# Shaping a nanobody against SUMO

Target, small ubiquitin-related modifier (SUMO): MGDEKKSNETEHINLKVLGQDNAVVQFKIKKHTPLRKLMGAYCERAGLSMQVVRFRFDGTPINETDTPTSLGMEEGDTIEVYQQQTGGYC

Starting nanobody: QVQLVESGGGLVQAGGSLRLACIASGRTSSLTITAWFRQAPGKEREFVAAILSFDGSTYYGESVKGRFTISRDNAKNTVYLQMNRLKPEDTAVYFCAADQQNLVLSDDEGDYEFWGQGTQVTVSS

Predicted structure:
């Protein structure tokens, strides 16, 4: 009764992050975890600041409070990363 | 690109305590999860504990729950395993493991990319 399942495939999704250098990094995340966690982890790995990059799914900007579930993401879906030095418009 | 070095192992009497450290070097800011595994002679490697970097969530193997505590010092790139009320059954080589892509607690050794060399813990009766 005590153990919480840690690698629960029904609650988790693997997502790909495609950088402008065409490098792909895959992350495992819970479907209800805010995507800001994934975006933060990507930026730490890539040496980028969250303030100078934008993340998009299916061409649409990802908000930090969005989740894989709220955006209807499926296993293996791709998030695209763009560096924007002048700030972003929607 | 990430190197893990364990320290703090040794010989201790049953009922005693030890504190292991896993010191990371290299691109350590990108580590998302760190864990301890152990392997006794003639046995399969066993999950001990894990900690997520971004929120400090922890998970423990059933045999160590309540006796061991995993913690992280982000400023020192170090993860500790505090082992209390040690038993002879805790005798093993303890390995530090880490990953850069897993944002979910995991007891599966296959989910960890980086591994230390291990440190011996021996608990005498």
């Amino acid at each position: 009764m005590g153990d919480e399942k840690k690698s629960n495939e029904t609650e988790h999704i693997n997502l790909k992050v495609l950088g402008q250098d065409n490098a792909v990094v895959q992350f495992k995340i819970k479907k209800h975890t805010p995507l800001r966690k994934l975006m933060g982890a990507y930026c730490e790995r890539a040496g980028l600041s969250m303030q100078v990059v934008r993340f998009r799914f299916d061409g649409t900007p990802i908000n930090e409070t969005d989740t894989p579930t709220s955006l209807g993401m499926e296993e293996g879906d791709t998030i695209e990363v763009y560096q924007q030095q002048t700030g972003g418009y929607c | 690109q990430v190197q893990l070095v364990e320290s703090g192992g040794g010989l201790v009497q049953a009922g005693g305590s030890l504190r292991l450290a896993c010191i990371a070097s290299g691109r350590t800011s990108s580590l998302t999860i760190t864990a301890w595994f152990r392997q006794a002679p003639g046995k399969e490697r066993e999950f001990v504990a894990a900690i997520l970097s971004f929120d400090g969530s922890t998970y423990y193997g059933e045999s160590v729950k309540g006796r061991f505590t995993i913690s992280r010092d982000n400023a020192k790139n170090t993860v500790y395993l505090q082992m209390n009320r040690l038993k002879p059954e805790d005798t093993a080589v303890y390995f530090c493991a880490a990953d850069q892509q897993n944002l979910v607690l995991s007891d599966d050794e296959g989910d960890y990319e980086f591994w230390g060399q291990g440190t011996q813990v021996t608990v005498s009766s």

The site on the target pairs a strand, Q26 to K30, with a helix running through R36, K37, L38, E44 and R45. Hydrophobic F27, I29 and L38 lie among mostly positive neighbours. The nanobody's CDR3 loop hydrogen-bonds to the strand's backbone, while CDR1 and CDR2 meet the helix. Numbering is sequential along each chain and follows no antibody scheme.

Every structure and outcome here is a computed prediction, not a laboratory measurement. Each step modifies the template, meaning the best design so far.

## Step 1: L105I + D107E

These substitutions yield a binder predicted to grip about as firmly as the template, which is retained. Both CDR3 positions only graze target K6 beforehand and have no steady partner afterwards, so they seem peripheral, although the pose shifts.

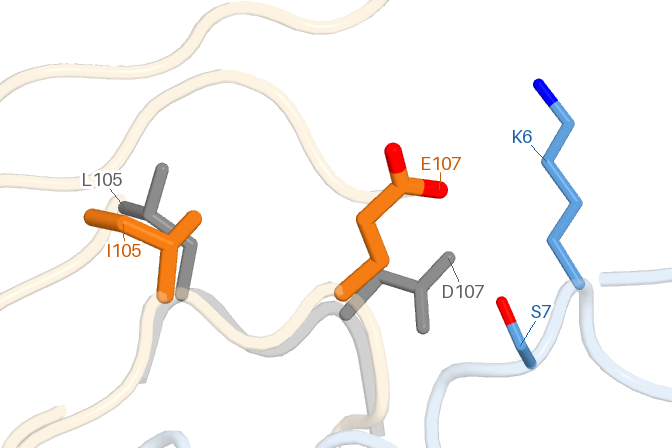
L105I + D107E near target K6 and S7, with old side chains gray, new ones orange and target residues blue. In every panel, a dashed line is a polar contact in that particular model; the text goes by what most predictions agree on, which may be fewer bonds.

## Step 2: S30Y + Q100N

Against the template, this pair is predicted to be roughly equivalent and is not kept. In CDR1, Y30 still rests on target R45 and adds a hydrogen bond to its backbone. In CDR3, the shorter N100 loses glutamine's hydrogen bond to that arginine. Gain and loss may cancel.

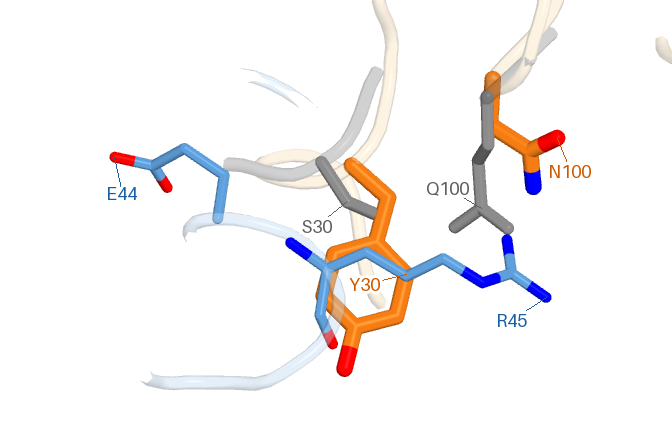
S30Y + Q100N beside target E44 and R45.

## Step 3: S30I + Q101L

Predicted engagement strengthens, and this variant becomes the template. The pose shifts: CDR3's L101 trades glutamine's contacts with target Q26 for packing against V25, F27 and R45, keeping the backbone bond to K28. Binder I30 only brushes the helix. Leucine plausibly suits its hydrophobic neighbours, but either substitution could be responsible.

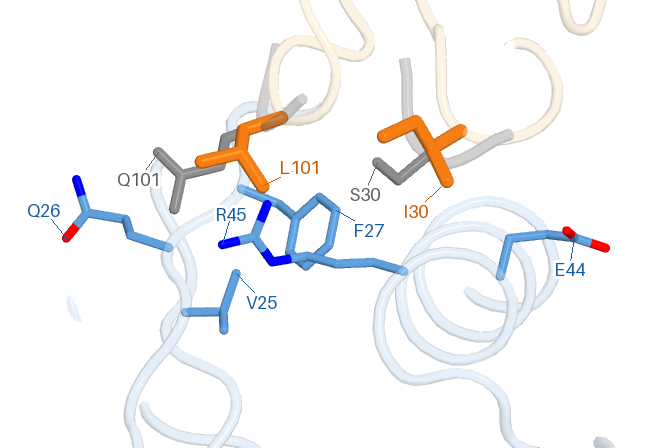
Q101L + S30I with target V25, Q26, F27, E44 and R45.

## Step 4: F54Y + L101K

The resulting binder is expected to hold less firmly than the template and is dropped. K101 keeps target F27 and the backbone bond but loses V25 and R45. In CDR2, Y54 lies against target K37 as phenylalanine did. Either the reduced packing or the added hydroxyl may be costly.

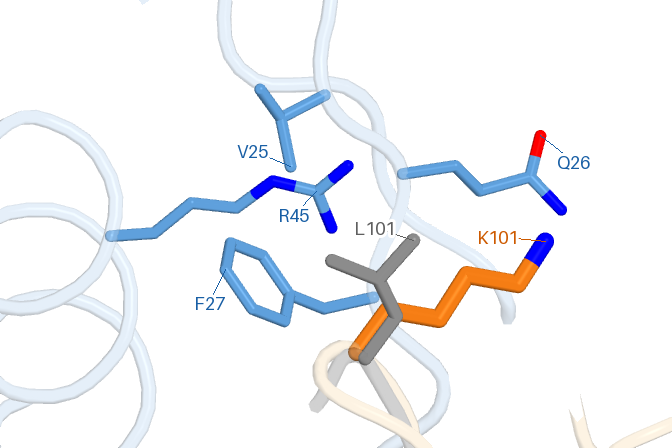
L101K with target V25, Q26, F27 and R45.

## Step 5: L101R + V104D

This pair is predicted to be better than the template and replaces it. The pose shifts, and R101 lies along target Q26 and F27. In CDR3, D104 gives up valine's packing on target H12, K28 and I29, but hydrogen-bonds to T33 and the K30 backbone. A carboxylate accepts such bonds well, which may contribute to the shared gain.

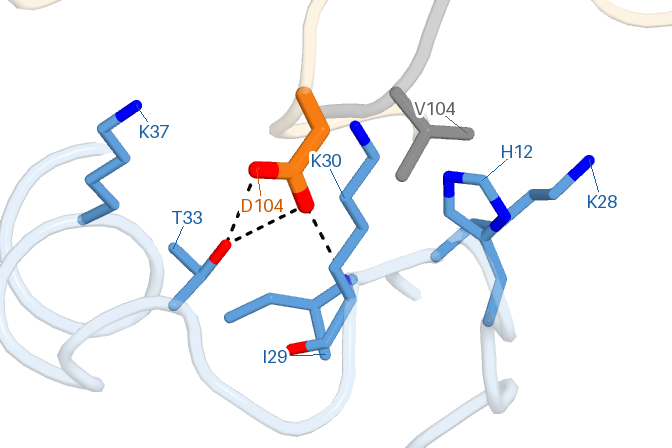
V104D among target H12, K28, I29, K30, T33 and K37.

## Step 6: Q100Y

Modelled engagement wanes, so Q100 stays. Its hydrogen bond to target R45 gives way to one involving backbone. Since asparagine lost that bond in step 2 without a net penalty, the ring's bulk may be the problem.

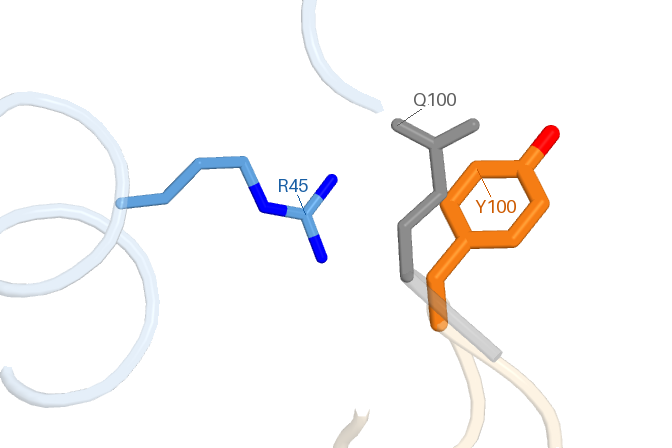
Q100Y beside target R45.

## Step 7: F54Y + D104I

This binder is predicted to grip far less firmly than the template and is discarded. I104 recovers valine's old packing but cannot make aspartate's side-chain hydrogen bonds, while Y54 loses touch with target G40. The result suggests that polar bonding at binder position 104 matters, though tyrosine may share the blame.

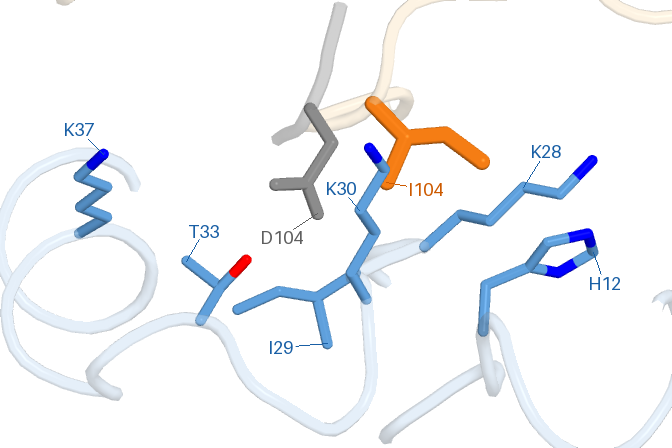
D104I among target H12, K28, I29, K30, T33 and K37.

## Step 8: F54Q + N102W

Compared with the template, the prediction is worse, and neither substitution is kept. Q54 replaces aromatic packing on target K37 and G40 with a hydrogen bond to the K37 backbone. CDR3's W102 covers target H12 and K28, where asparagine only grazed K28. The new contacts may not repay the loss of phenylalanine, or tryptophan may fit poorly.

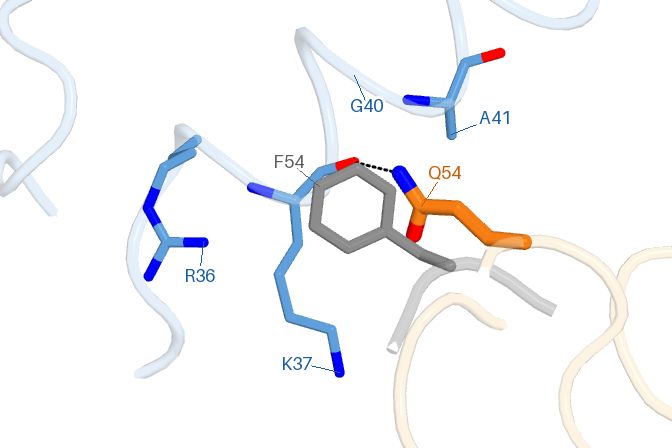
F54Q against target R36, K37, G40 and A41.

## Step 9: S57E

Computed engagement intensifies, giving a new template. Serine at this CDR2 position has no steady partner, whereas the longer, negative glutamate forms a salt bridge with target K37. This substitution acts alone, so it earns the credit, and charge pairing is the likely reason.

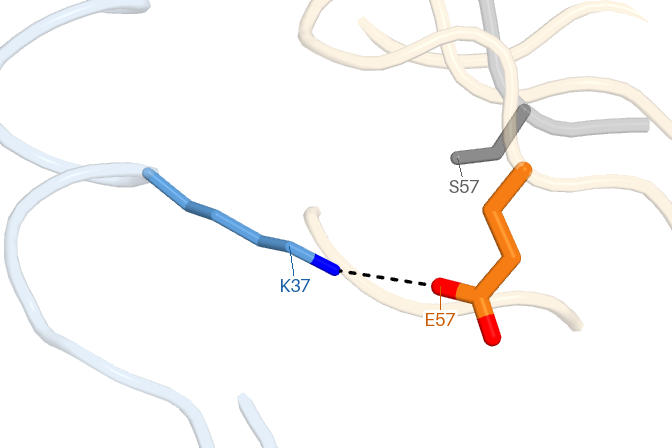
S57E beside target K37.

## Step 10: R27K + L52R

The pair yields a much weaker predicted grip, and the template stands. In CDR1, K27 loses arginine's proximity to target R45. In CDR2, R52 presses a positive charge against target K37, which leucine scarcely reached, and binder D55 loses its salt bridge to that lysine. Repulsion is a plausible cause.

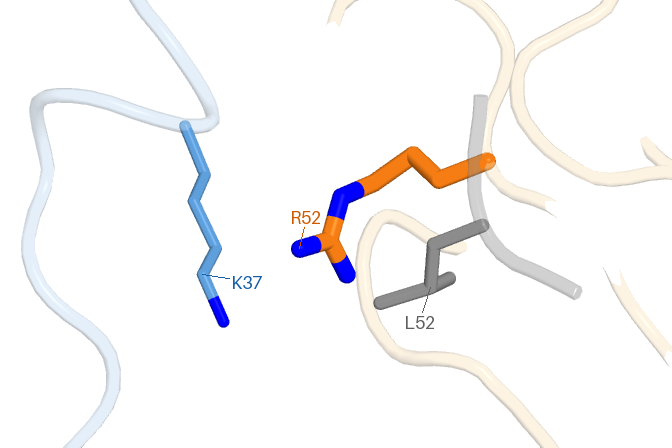
L52R beside target K37.

## Step 11: L103F + D104W

Relative to the template, this variant is predicted to be far worse and is rejected. CDR3's L103 had nestled against target F27, I29 and L38, next to the hydrogen-bonding D104. Two large rings may not fit there, but the variant cannot be placed reliably, so its contacts are unknown.

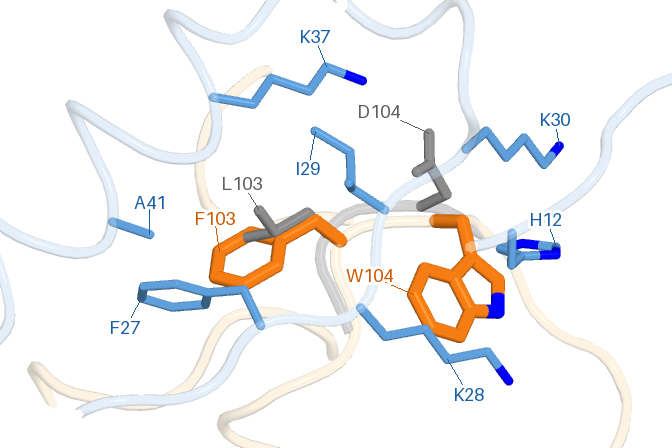
L103F + D104W laid onto the template's pose, near target F27, K28, I29 and K30.

## Step 12: L103Q

Predicted engagement falls sharply, so leucine stays. Again no trustworthy pose emerges. Glutamine is similar in size to leucine but polar, which suggests that the target's F27, I29 and L38 need a hydrophobic partner.

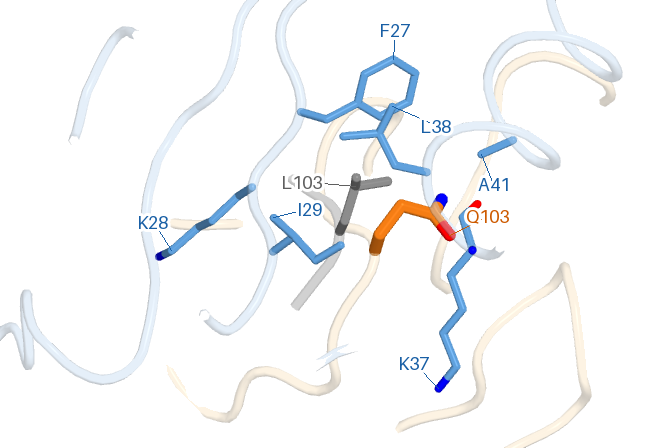
L103Q with target F27, I29 and L38.

## Step 13: S29T + R101I

This binder is expected to hold about as firmly as the template and is not adopted. CDR1's T29 loosens serine's contact with target E44. I101 keeps target Q26 and the backbone bond while adding packing on F27 and K28. Arginine therefore seems replaceable here.

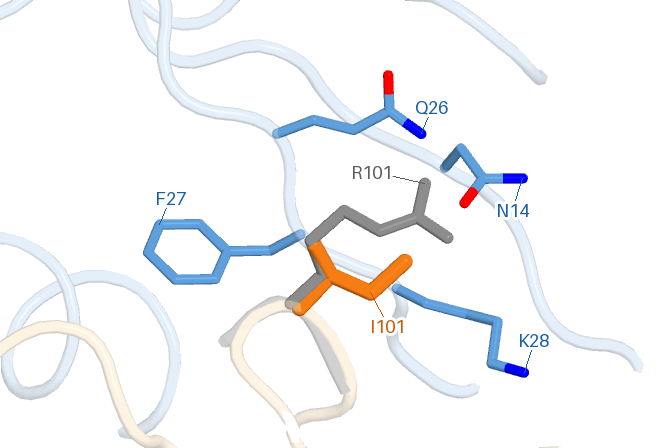
R101I with target N14, Q26, F27 and K28.

## Step 14: L103V

The prediction is about level with the template, which keeps leucine. V103 preserves the packing on target F27, I29 and L38 and the backbone bond to K28, and also touches K37. Set beside step 12, this points to aliphatic character mattering more than exact length.

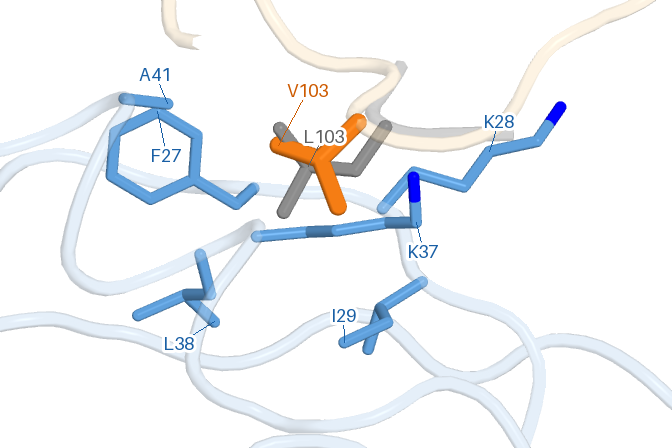
L103V with target F27, I29, K37 and L38.

## Step 15: Y59H + N102Y

Modelled engagement weakens, and the pair is dropped. CDR2 position 59 has no steady contact either way. Y102, like tryptophan earlier, settles against target H12 and K28, and here binder D111 loses its salt bridge to K28. A ring may crowd this region, although neither aromatic substitution is tested alone.

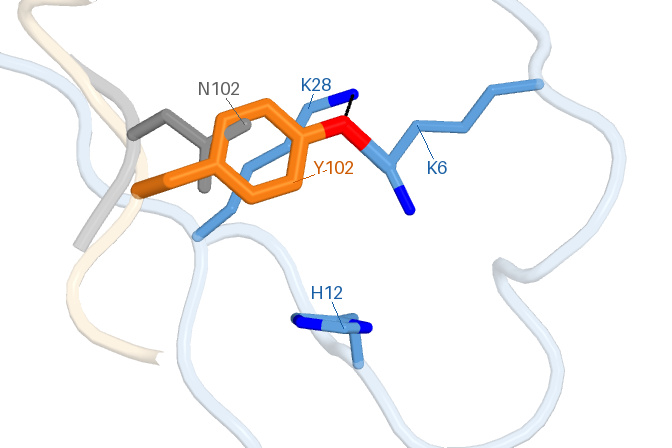
N102Y with target K6, H12 and K28.

## Step 16: S29R + D107Y

The predicted grip is about as firm as before, so the template stands. R29 adds a salt bridge to target E44 and a hydrogen bond to its backbone, while binder position 107 remains without a steady partner. The contacts do not explain why no gain follows.

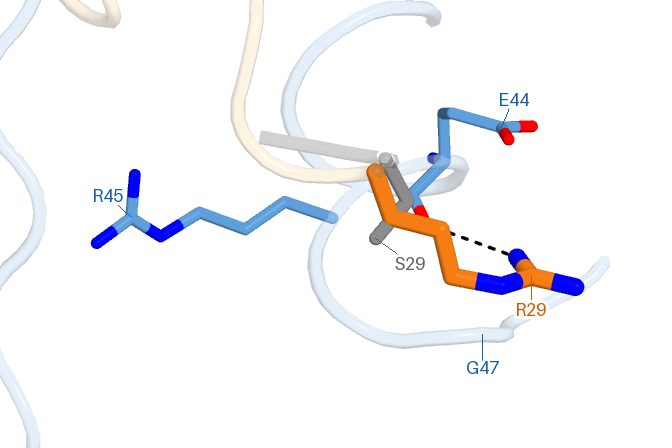
S29R near target E44, R45 and G47.

## Step 17: F54Y + R101L

Against the template, this pair is predicted to be worse and is set aside. L101 makes the same contacts as arginine, but Y54 loses target R36 while keeping K37 and G40. Contacts with target E44 and R45 also rearrange. Every variant carrying F54Y fares worse, which casts suspicion on the hydroxyl without isolating it.

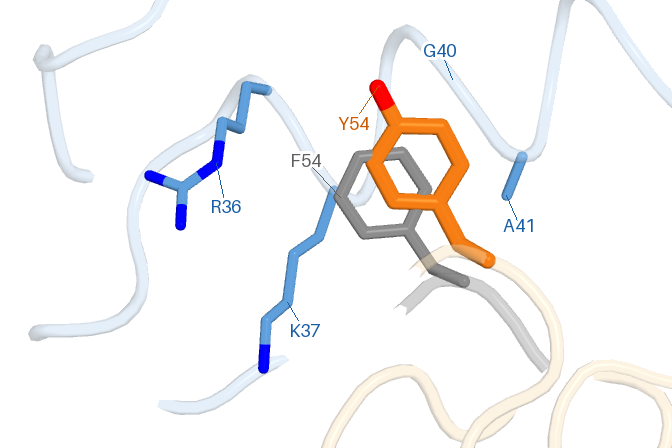
F54Y against target R36, K37, G40 and A41.

## The resulting design: S30I + S57E + Q101R + V104D

The best design overall: QVQLVESGGGLVQAGGSLRLACIASGRTSILTITAWFRQAPGKEREFVAAILSFDGETYYGESVKGRFTISRDNAKNTVYLQMNRLKPEDTAVYFCAADQRNLDLSDDEGDYEFWGQGTQVTVSS

It is predicted to bind far better than the starting nanobody, with moderate confidence in the modelled interface.

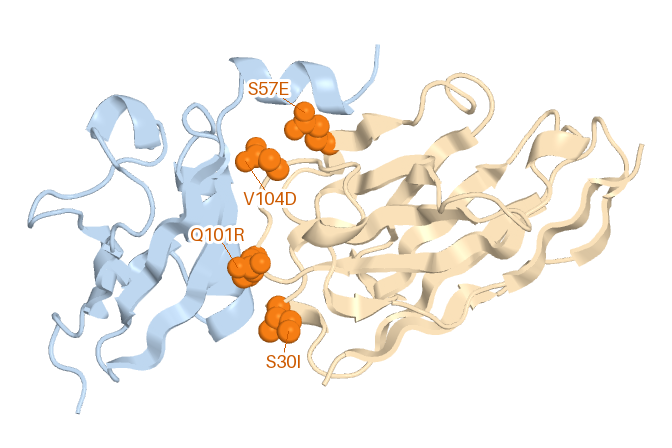
The whole complex, with the target pale blue, the binder pale orange and side chains that differ from the start as orange spheres.

## What this target wants

The predictions favor a CDR3 whose positions 101 and 103 bond to the backbone of target K28. Position 103 needs an aliphatic side chain, leucine or valine, against target F27, I29 and L38, while 101 appears more permissive. At 104, aspartate bonding to target K30 and T33 looks preferable, though the evidence comes from paired substitutions.

Along the helix, they favor phenylalanine at binder position 54, acidic D55 and E57 facing target K37, and Q100 beside target R45. They argue against glutamine at 103 and tyrosine at 100. Less directly, they also warn against positive charge at 52, replacing F54, aromatic rings at 102 and bulky hydrophobic side chains at 104.